A lysine on a strand of the target sits amid the contacts of this nanobody, offering its charge to one binder loop and hydrogen bonds to another. The target is an auto-transporter adhesin head GIN domain-containing protein from Bacteroidota, or possibly one domain of it.

Target sequence: MKKIILFLLITLNIGFIYGQTDGVSIIINNNKDIIETELNKTITFYIKGLSVSEIDRFKSGLKQIQGIKLHFLTLTNQQLNVANGKIEMTKTYDKKQLITFLGKYNIKEIVINGKPKTVKDFFYKKENGQLITK

Starting nanobody: EVQLVESGGGLVQAGGSLRLSCAASGRTFSDYEFGWFRQAPGKERTFVARIGTGGSSTYYADSVKGRFTISRDNAKNTVYLQMNSLKPEDTAIYYCAAEGKYSVNPEYAYWGQGTQVTVSS

Here is the predicted structure of the unmutated complex.
């Protein structure tokens, strides 16, 4: 009986704790920062909204994704929580693992030339108004 | 265009408190991050505090950590600076500034007129 009551109180408070969080954005200032060849895709980007400790974990996590090579990820503005990075992706990289990983860090959008896309819209093509996830 | 108007400045004795407000209008408030800056007479303008779009990401200059608190109320389109344990060295004109949430460099394209804070010894 006490365990059930405590569990219900914890679940109610969890919703209140998560009510106001800052989002994390990946920012690509120029389409030239996306370089795609027949063999790979390379993206130079900024990531905004990660703390210093989260940047280290993000770096380590990126290195574990199949088909992803992290060239660098370096804090460039501590006041704005901005890091600059470059990744390389093979044509067979684990897209689902990457998208899941980005979601773990509350990354909801990728901004290209000031225009936001959802993470899914960036990685998946649309056909007849529907995402092609395969 | 974003228009910023500060209020709440004044004269206060050392050890006292003031709460500054910055009312924002003209564009969607939630698209912006905000900062407070201050400028003492004859000195360069310096950073005080910054708050992210959701209100949970904050950053403070070392000189004000533990004494000042930045907050925002997205429903009222207002940013606050709670200043406690004020010192004569905190005497300055305080400015509110706005920056787009996707900026990767501190550009702060929009500034308020400033509000004077004077801390007497």
């Amino acid at each position: 009986m006490k365990k059930i009551i405590l569990f219900l109180l914890i679940t109610l408070n969890i919703g209140f704790i998560y009510g106001q969080t800052d989002g994390v954005s990946i920012i690509i200032n120029n389409n030239k920062d996306i370089i795609e060849t027949e063999l790979n895709k390379t993206i130079t980007f900024y990531i905004k909204g990660l703390s210093v400790s989260e940047i280290d974990r993000f770096k380590s996590g990126l290195k574990q994704i199949q088909g992803i090579k992290l060239h660098f990820l370096t804090l460039t503005n501590q006041q704005l929580n901005v890091a600059n990075g470059k990744i390389e992706m093979t044509k067979t990289y684990d897209k689902k693992q990457l998208i899941t990983f980005l979601g773990k860090y509350n990354i909801k959008e990728i901004v290209i030339n000031g225009k936001p896309k959802t993470v899914k819209d960036f990685f998946y093509k649309k056909e007849n108004g529907q995402l092609i996830t395969k | 265009e974003v228009q910023l108007v500060e209020s709440g400045g004044g004269l206060v004795q050392a050890g006292g408190s003031l709460r500054l407000s910055c009312a924002a209008s003209g564009r969607t408030f939630s698209d912006y991050e905000f900062g407070w800056f201050r400028q003492a007479p004859g000195k360069e303008r310096t950073f005080v505090a910054r708050i992210g779009t959701g209100g949970s990401s904050t950053y403070y200059a070392d000189s004000v950590k533990g004494r000042f608190t930045i907050s925002r109320d997205n429903a009222k389109n207002t940013v606050y600076l709670q200043m406690n344990s004020l010192k004569p060295e905190d005497t300055a004109i305080y400015y509110c500034a706005a920056e787009g949430k996707y900026s990767v460099n501190p550009e702060y394209a929009y500034w308020g007129q400033g509000t004077q804070v004077t801390v007497s010894s």

That lysine is Lys48, numbering each chain sequentially. It meets CDR1 and CDR3, while CDR2 gathers around the target's Asp22. Each candidate makes its swaps in the parent sequence, the best design so far. All structures, gains, losses and ties here are computed estimates, not measurements.

Combining Gly52Asp, Ser57Asn and Tyr102Asn is predicted to be highly unfavorable for binding. No reliable pose emerges. In the parent, Tyr102 lies against the target's Ser25, Glu109, Val111 and Pro116, a surface asparagine is probably too small to cover, though the other swaps may share the blame.

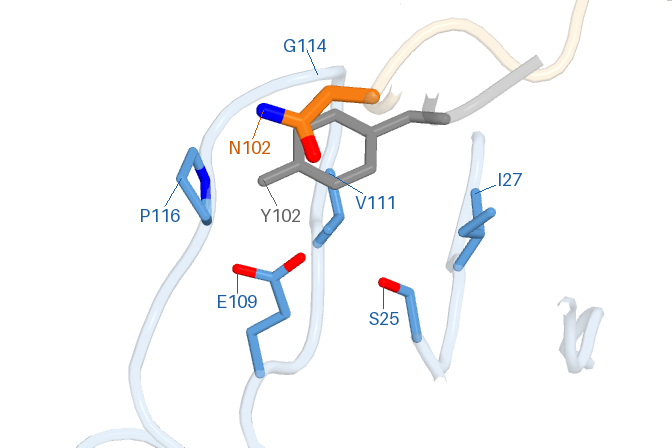
Tyr102Asn overlaid on the parent's pose, with the old side chain gray, the new one orange, and target residues including Glu109, Val111 and Pro116 blue. Here and below, any dashes link polar atoms that lie close in one sampled model; the text counts only contacts that most of the models share.

Benchmarked against the parent sequence, the Gly55Lys and Tyr59Leu candidate ranks far lower for predicted binding. Gly55's backbone hydrogen bond to target Asp22 disappears, and lysine finds no lasting partner. Tyr59 rests on target Gln78 and Gln79, whereas leucine only grazes Gln79. New CDR3 backbone bonds apparently cannot compensate.

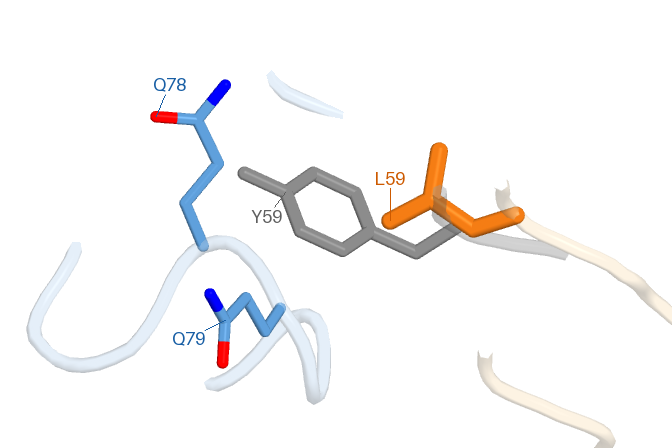
Tyr59Leu beside target Gln78 and Gln79.

Introduced into the parent, Thr53Ser and Asn105Pro produce a large loss in modelled binding. Serine makes a backbone bond to target Asp22 and proline meets target Tyr46, but the binder shifts and its Tyr59 leaves the target's glutamines. The shift may cost more than the new contacts earn.

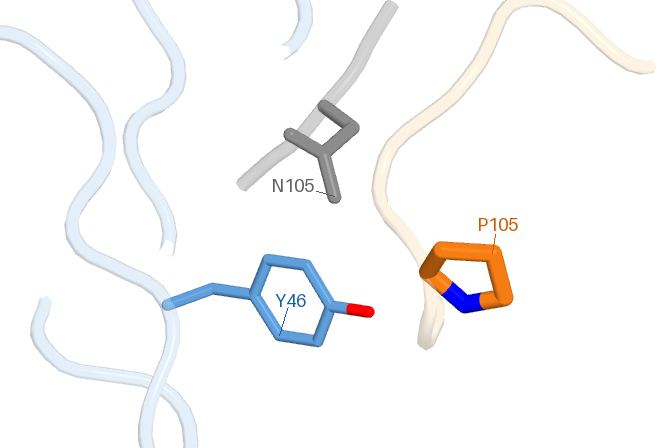
Asn105Pro near target Tyr46, with the parent overlaid on the new pose.

The candidate with Tyr59Leu and Tyr108Glu loses much of its predicted affinity. Its placement is uncertain. Leucine again removes the ring lying on target Gln78 and Gln79, and glutamate could put an awkward charge near the target's hydrophobic Leu80.

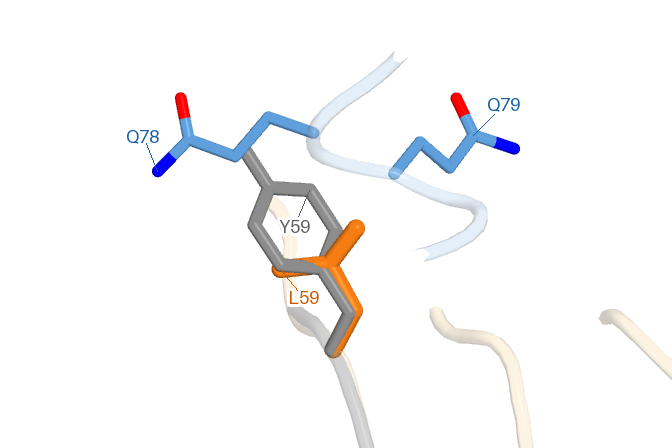
Tyr59Leu overlaid on the parent's pose, by target Gln78 and Gln79.

Pairing Ser103Glu with Val104Tyr is strongly unfavorable for computed binding, and leaves no dependable pose. Val104 normally nestles against target Ile27, Tyr46 and Val82, where tyrosine may be too bulky. Ser103 binds target Lys48 through its backbone, so an acidic side chain there need not reach the lysine.

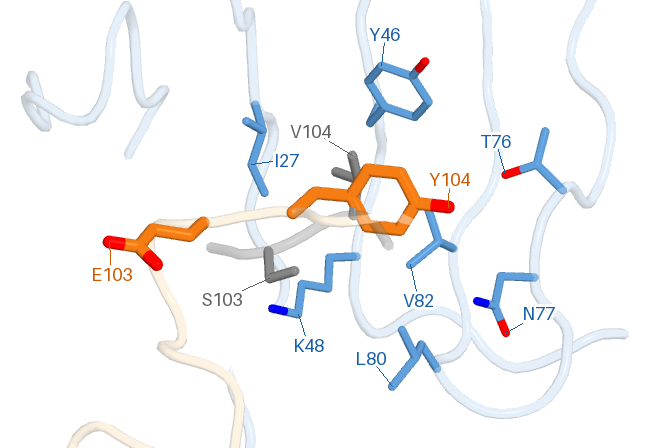
Val104Tyr and Ser103Glu with target Ile27, Tyr46, Lys48 and Val82.

Against the parent, the Gly55Asn, Ser57Ala and Tyr102Lys candidate ranks far lower for predicted binding. Alanine lacks the hydroxyl that bonds to target Asn81. Lysine might seem a match for target Glu109, but it gives up tyrosine's flat packing surface. Without a trustworthy pose, both explanations are tentative.

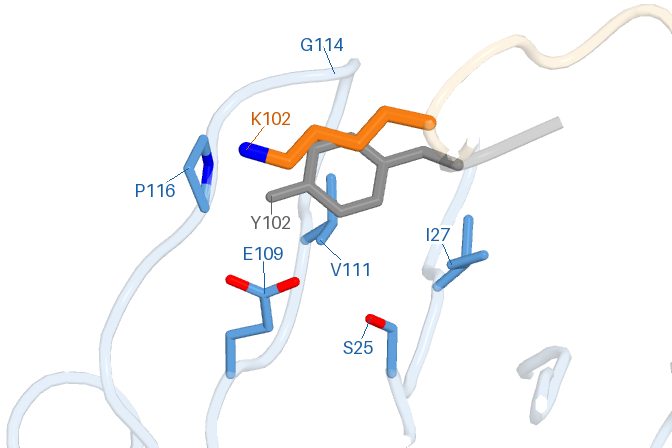
Tyr102Lys overlaid on the parent's pose, near target Glu109, Val111 and Pro116.

In the parent sequence, Ser57Phe, Tyr59Glu and Pro106Gly produce a steep drop in expected binding. All replace residues touching the target: Ser57 at Asp22 and Asn81, Tyr59 at Gln78 and Gln79, and Pro106 at Leu80. Glycine may also loosen CDR3, though the complex is too uncertain to tell.

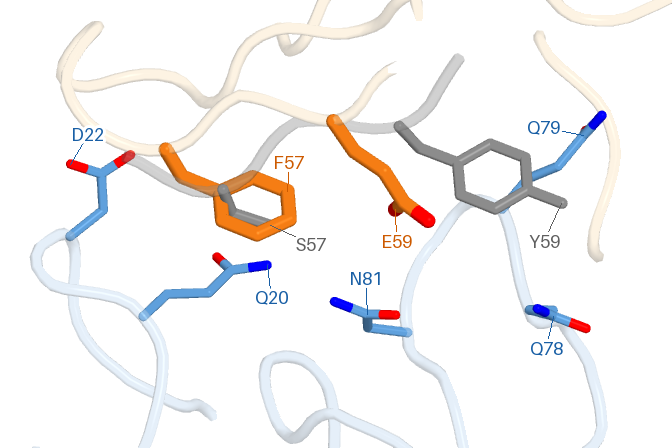
Ser57Phe and Tyr59Glu with target Asp22, Gln78, Gln79 and Asn81.

The Gly100Tyr and Tyr108Trp candidate gains predicted affinity. Where Tyr108 only brushes target Gln79 and Leu80, tryptophan hydrogen-bonds to the first and packs against the second, a natural fit for a broad ring bearing an NH group. Tyr100 adds a backbone bond to target Lys48, so either swap could be responsible. Both join the parent sequence.

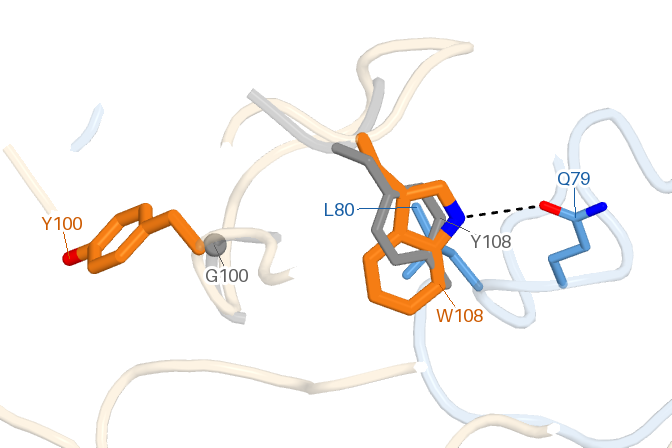
Tyr108Trp and Gly100Tyr with target Gln79 and Leu80, the earlier binder overlaid on the new pose.

The set Glu33Asp, Gly54Arg and Glu99Asp is unfavorable for modelled binding. Asp33 keeps the salt bridge to target Lys48, and Arg54 adds contact with target Asp22. However, both shortened acids let go of target Leu80, and the recently gained hydrogen bonds from Tyr100 and Trp108 vanish, which may outweigh the arginine's contribution.

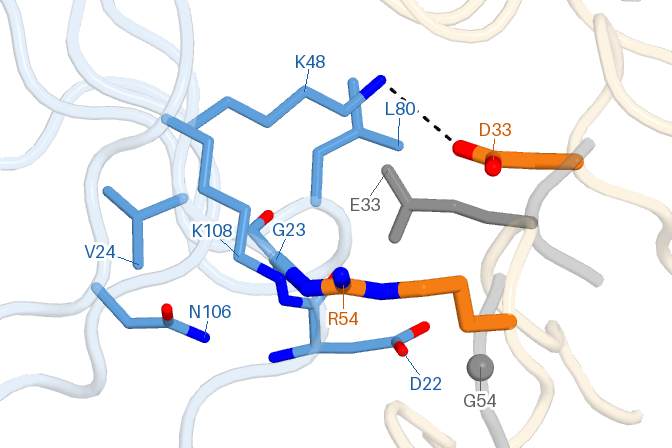
Gly54Arg and Glu33Asp with target Asp22, Lys48 and Leu80.

Compared with the parent, the Gly55Tyr, Ser56Gly and Val104Asn candidate ranks far lower for computed binding. It cannot be placed reliably. Gly55 and Ser56 both bond to target Asp22 in the parent, so that loop may be disturbed, and polar asparagine seems ill suited to Val104's hydrophobic seat.

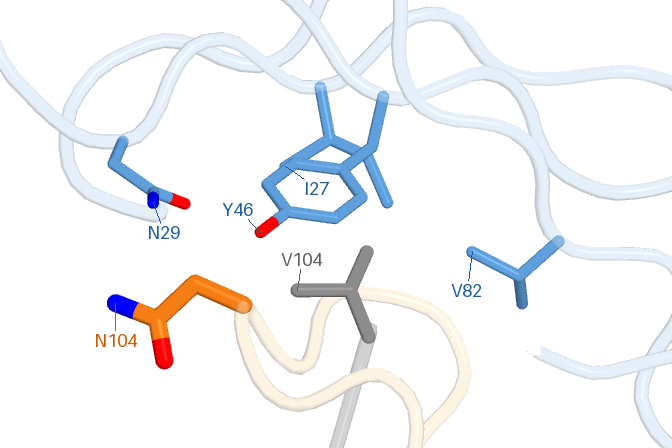
Val104Asn among target Ile27, Asn29, Tyr46 and Val82.

Introduced together, Gly52Ser and Ser56Ile produce essentially no net change in predicted binding. Ser52 gains a hydrogen bond to target Asp22. Ile56 keeps its backbone bond there but trades the old hydroxyl's bonds for packing on target Gln20 and Asp22. These changes may balance, and the parent stays as it is.

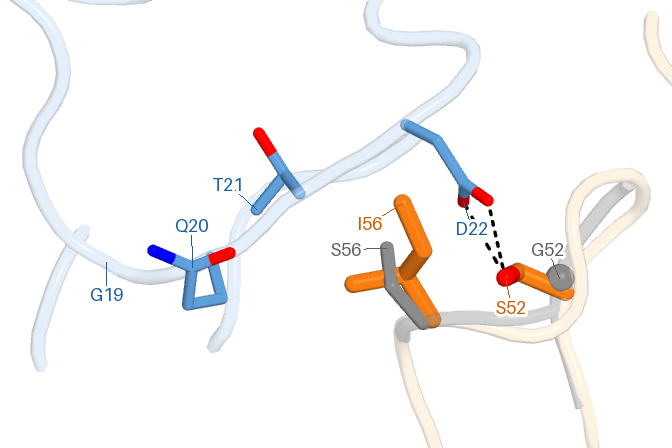
Ser56Ile and Gly52Ser along target Gly19 to Asp22.

The candidate carrying Thr53Trp, Val104Pro and Trp108Asn loses predicted affinity sharply, and has no convincing pose. Proline could distort CDR3 where valine meets the target's hydrophobic patch, and asparagine probably cannot span target Gln79 and Leu80 as tryptophan does.

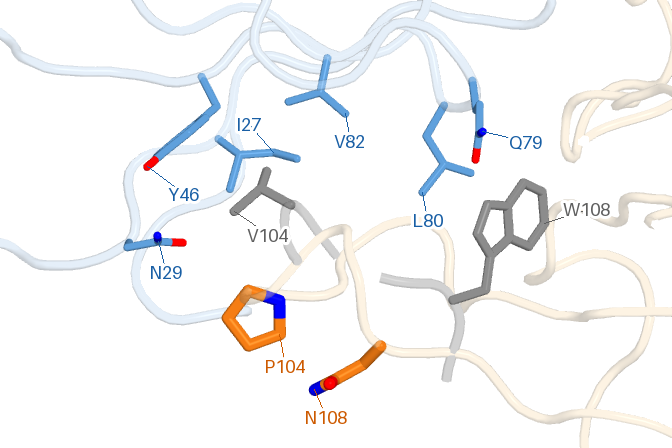
Val104Pro and Trp108Asn overlaid on the parent's pose, with target Ile27, Tyr46, Gln79 and Leu80.

Asp31Ile with Lys101Ala is very unfavorable for computed binding. Local contacts do not explain this: position 31 has no stable target partner either way, and alanine keeps the backbone bond to target Lys48. The effect may be indirect, since the binder's Glu99, Tyr100 and Trp108 all lose contacts.

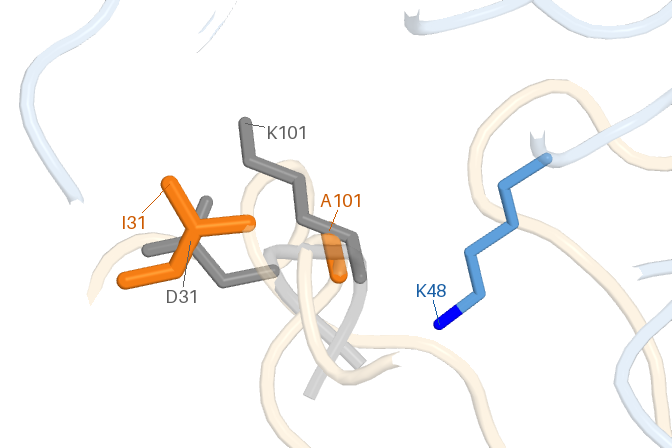
Lys101Ala and Asp31Ile with target Lys48.

Benchmarked against the parent, the Glu33Asp, Gly52Arg and Glu99Asp candidate ranks higher for predicted binding. Gly52 hardly reaches the target, but arginine lies against its Asp22 and Lys48 and bonds to the backbone of its Gly23. Asp33 keeps the salt bridge, while Asp99 only skims target Leu80. The same acid swaps fared worse alongside Gly54Arg, suggesting that the arginine's placement makes the difference. All three swaps carry forward.

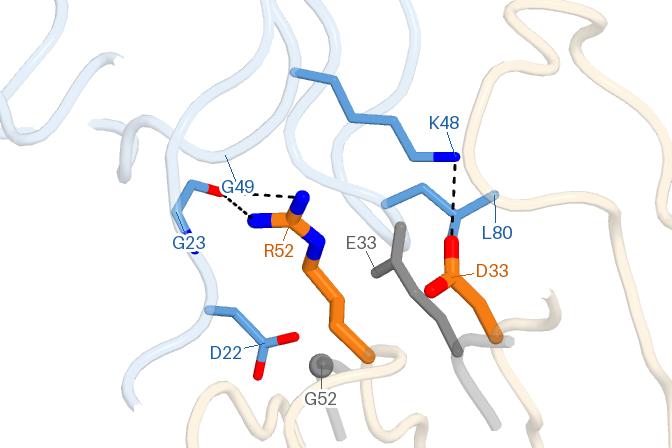
Gly52Arg and Glu33Asp with target Asp22, Gly23, Lys48 and Leu80.

Added to this new parent, Tyr102Pro and Trp108Asn produce a large loss in modelled binding. No credible pose remains. Each swap removes an aromatic side chain that both packs and hydrogen-bonds, Tyr102 around target Glu109 and Trp108 around target Gln79, which plausibly explains the drop.

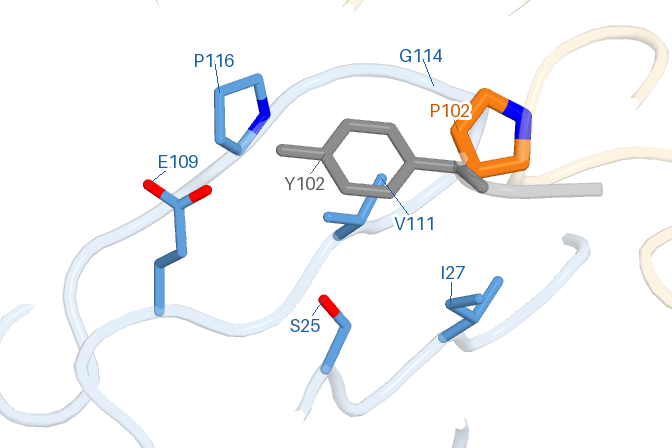
Tyr102Pro facing target Glu109, Val111 and Pro116.

The Arg50Leu and Tyr102His candidate loses a great deal of predicted affinity. Histidine still bonds to target Glu109 but no longer covers target Pro116. Leucine touches target Gln79 and Leu80, yet cannot replace arginine's hydrogen bonds to the target's Gln79 backbone and Asn81. Trp108 loses its bond too, so packing alone seems insufficient here.

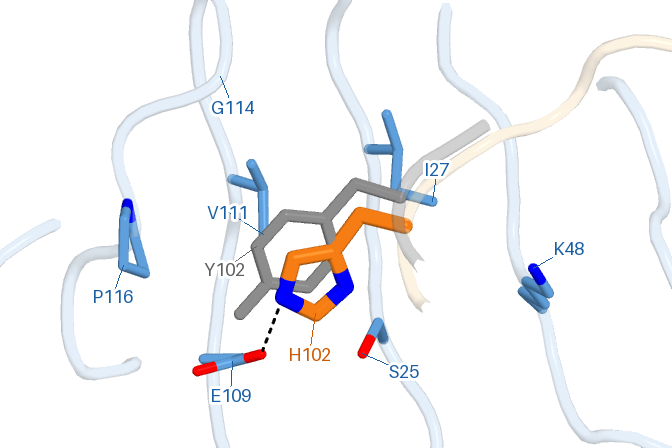
Tyr102His with target Ile27, Glu109, Val111 and Pro116.

Combining Arg52Thr and Ser57Arg is highly unfavorable for expected binding. Thr52 bonds to target Asp22 but gives up the target's Gly23 and Lys48. Arg57 leaves Asp22 to bond with the target's Gly49 backbone and form a salt bridge with its Glu54. Meanwhile, Tyr59 and Trp108 lose contacts with target Gln79, apparently a poor exchange.

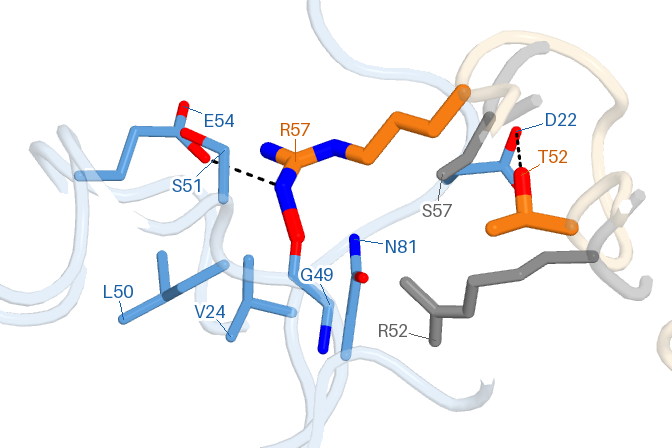
Ser57Arg and Arg52Thr with target Asp22, Gly49 and Glu54.

Set against the parent, the Thr53Pro and Gly54Arg candidate ranks higher for predicted binding. Proline gives up threonine's hydrogen bonds to target Asp22, but Arg54 stretches along target Gln20, Thr21 and Asp22 and bonds to the backbone of target Gly19. Gly54Arg appeared earlier in a losing candidate, so its value probably depends on context, perhaps on proline shaping the loop. Both swaps are kept.

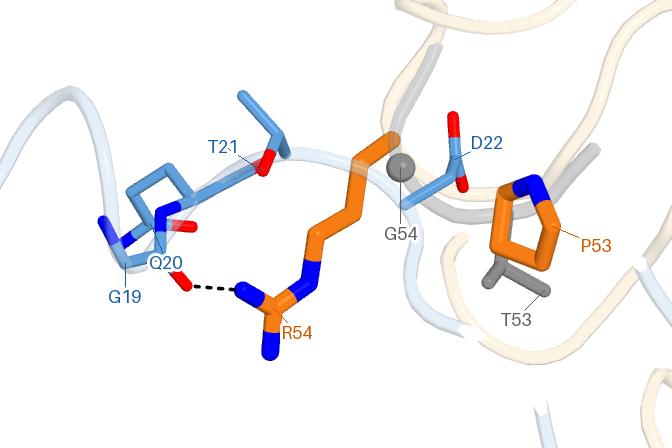
Gly54Arg and Thr53Pro along target Gly19 to Asp22.

That candidate is the best overall, with predicted binding far better than the start and a confidently modelled interface. It carries Glu33Asp, Gly52Arg, Thr53Pro, Gly54Arg, Glu99Asp, Gly100Tyr and Tyr108Trp.

Final nanobody: EVQLVESGGGLVQAGGSLRLSCAASGRTFSDYDFGWFRQAPGKERTFVARIRPRGSSTYYADSVKGRFTISRDNAKNTVYLQMNSLKPEDTAIYYCAADYKYSVNPEWAYWGQGTQVTVSS

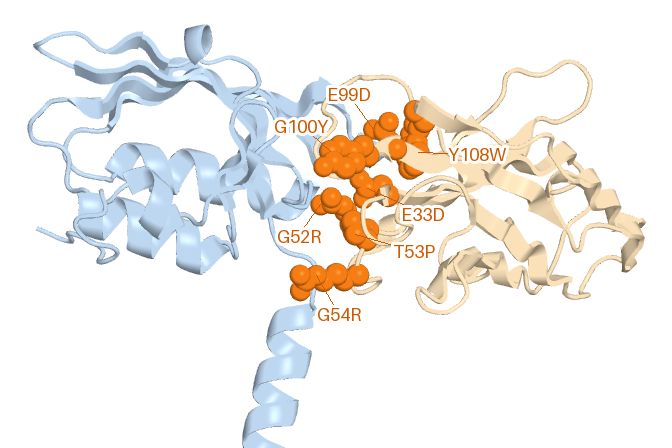
The final complex, with the target pale blue, the binder pale orange and side chains that differ from the start as orange spheres.

So what does this target want? The swaps came in groups, so lessons about single positions are inferences. Around target Lys48, the predictions favor an acid at binder position 33 and backbone hydrogen bonds from CDR3. Around target Asp22, they favor arginines at 52 and 54, the latter alongside Pro53, with small residues at 55 and 57. Position 56 appears more forgiving.

Along target Gln78 to Asn81, the preferred side chains both pack and hydrogen-bond: the binder's Arg50, Tyr59 and Trp108. On the target's strands, the models favor tyrosine at binder position 102 and compact, hydrophobic valine at 104. They argue against shrinking those aromatics, making 104 bulky or polar, and accepting a new contact at the expense of the established hold on target Asp22 and Gln79.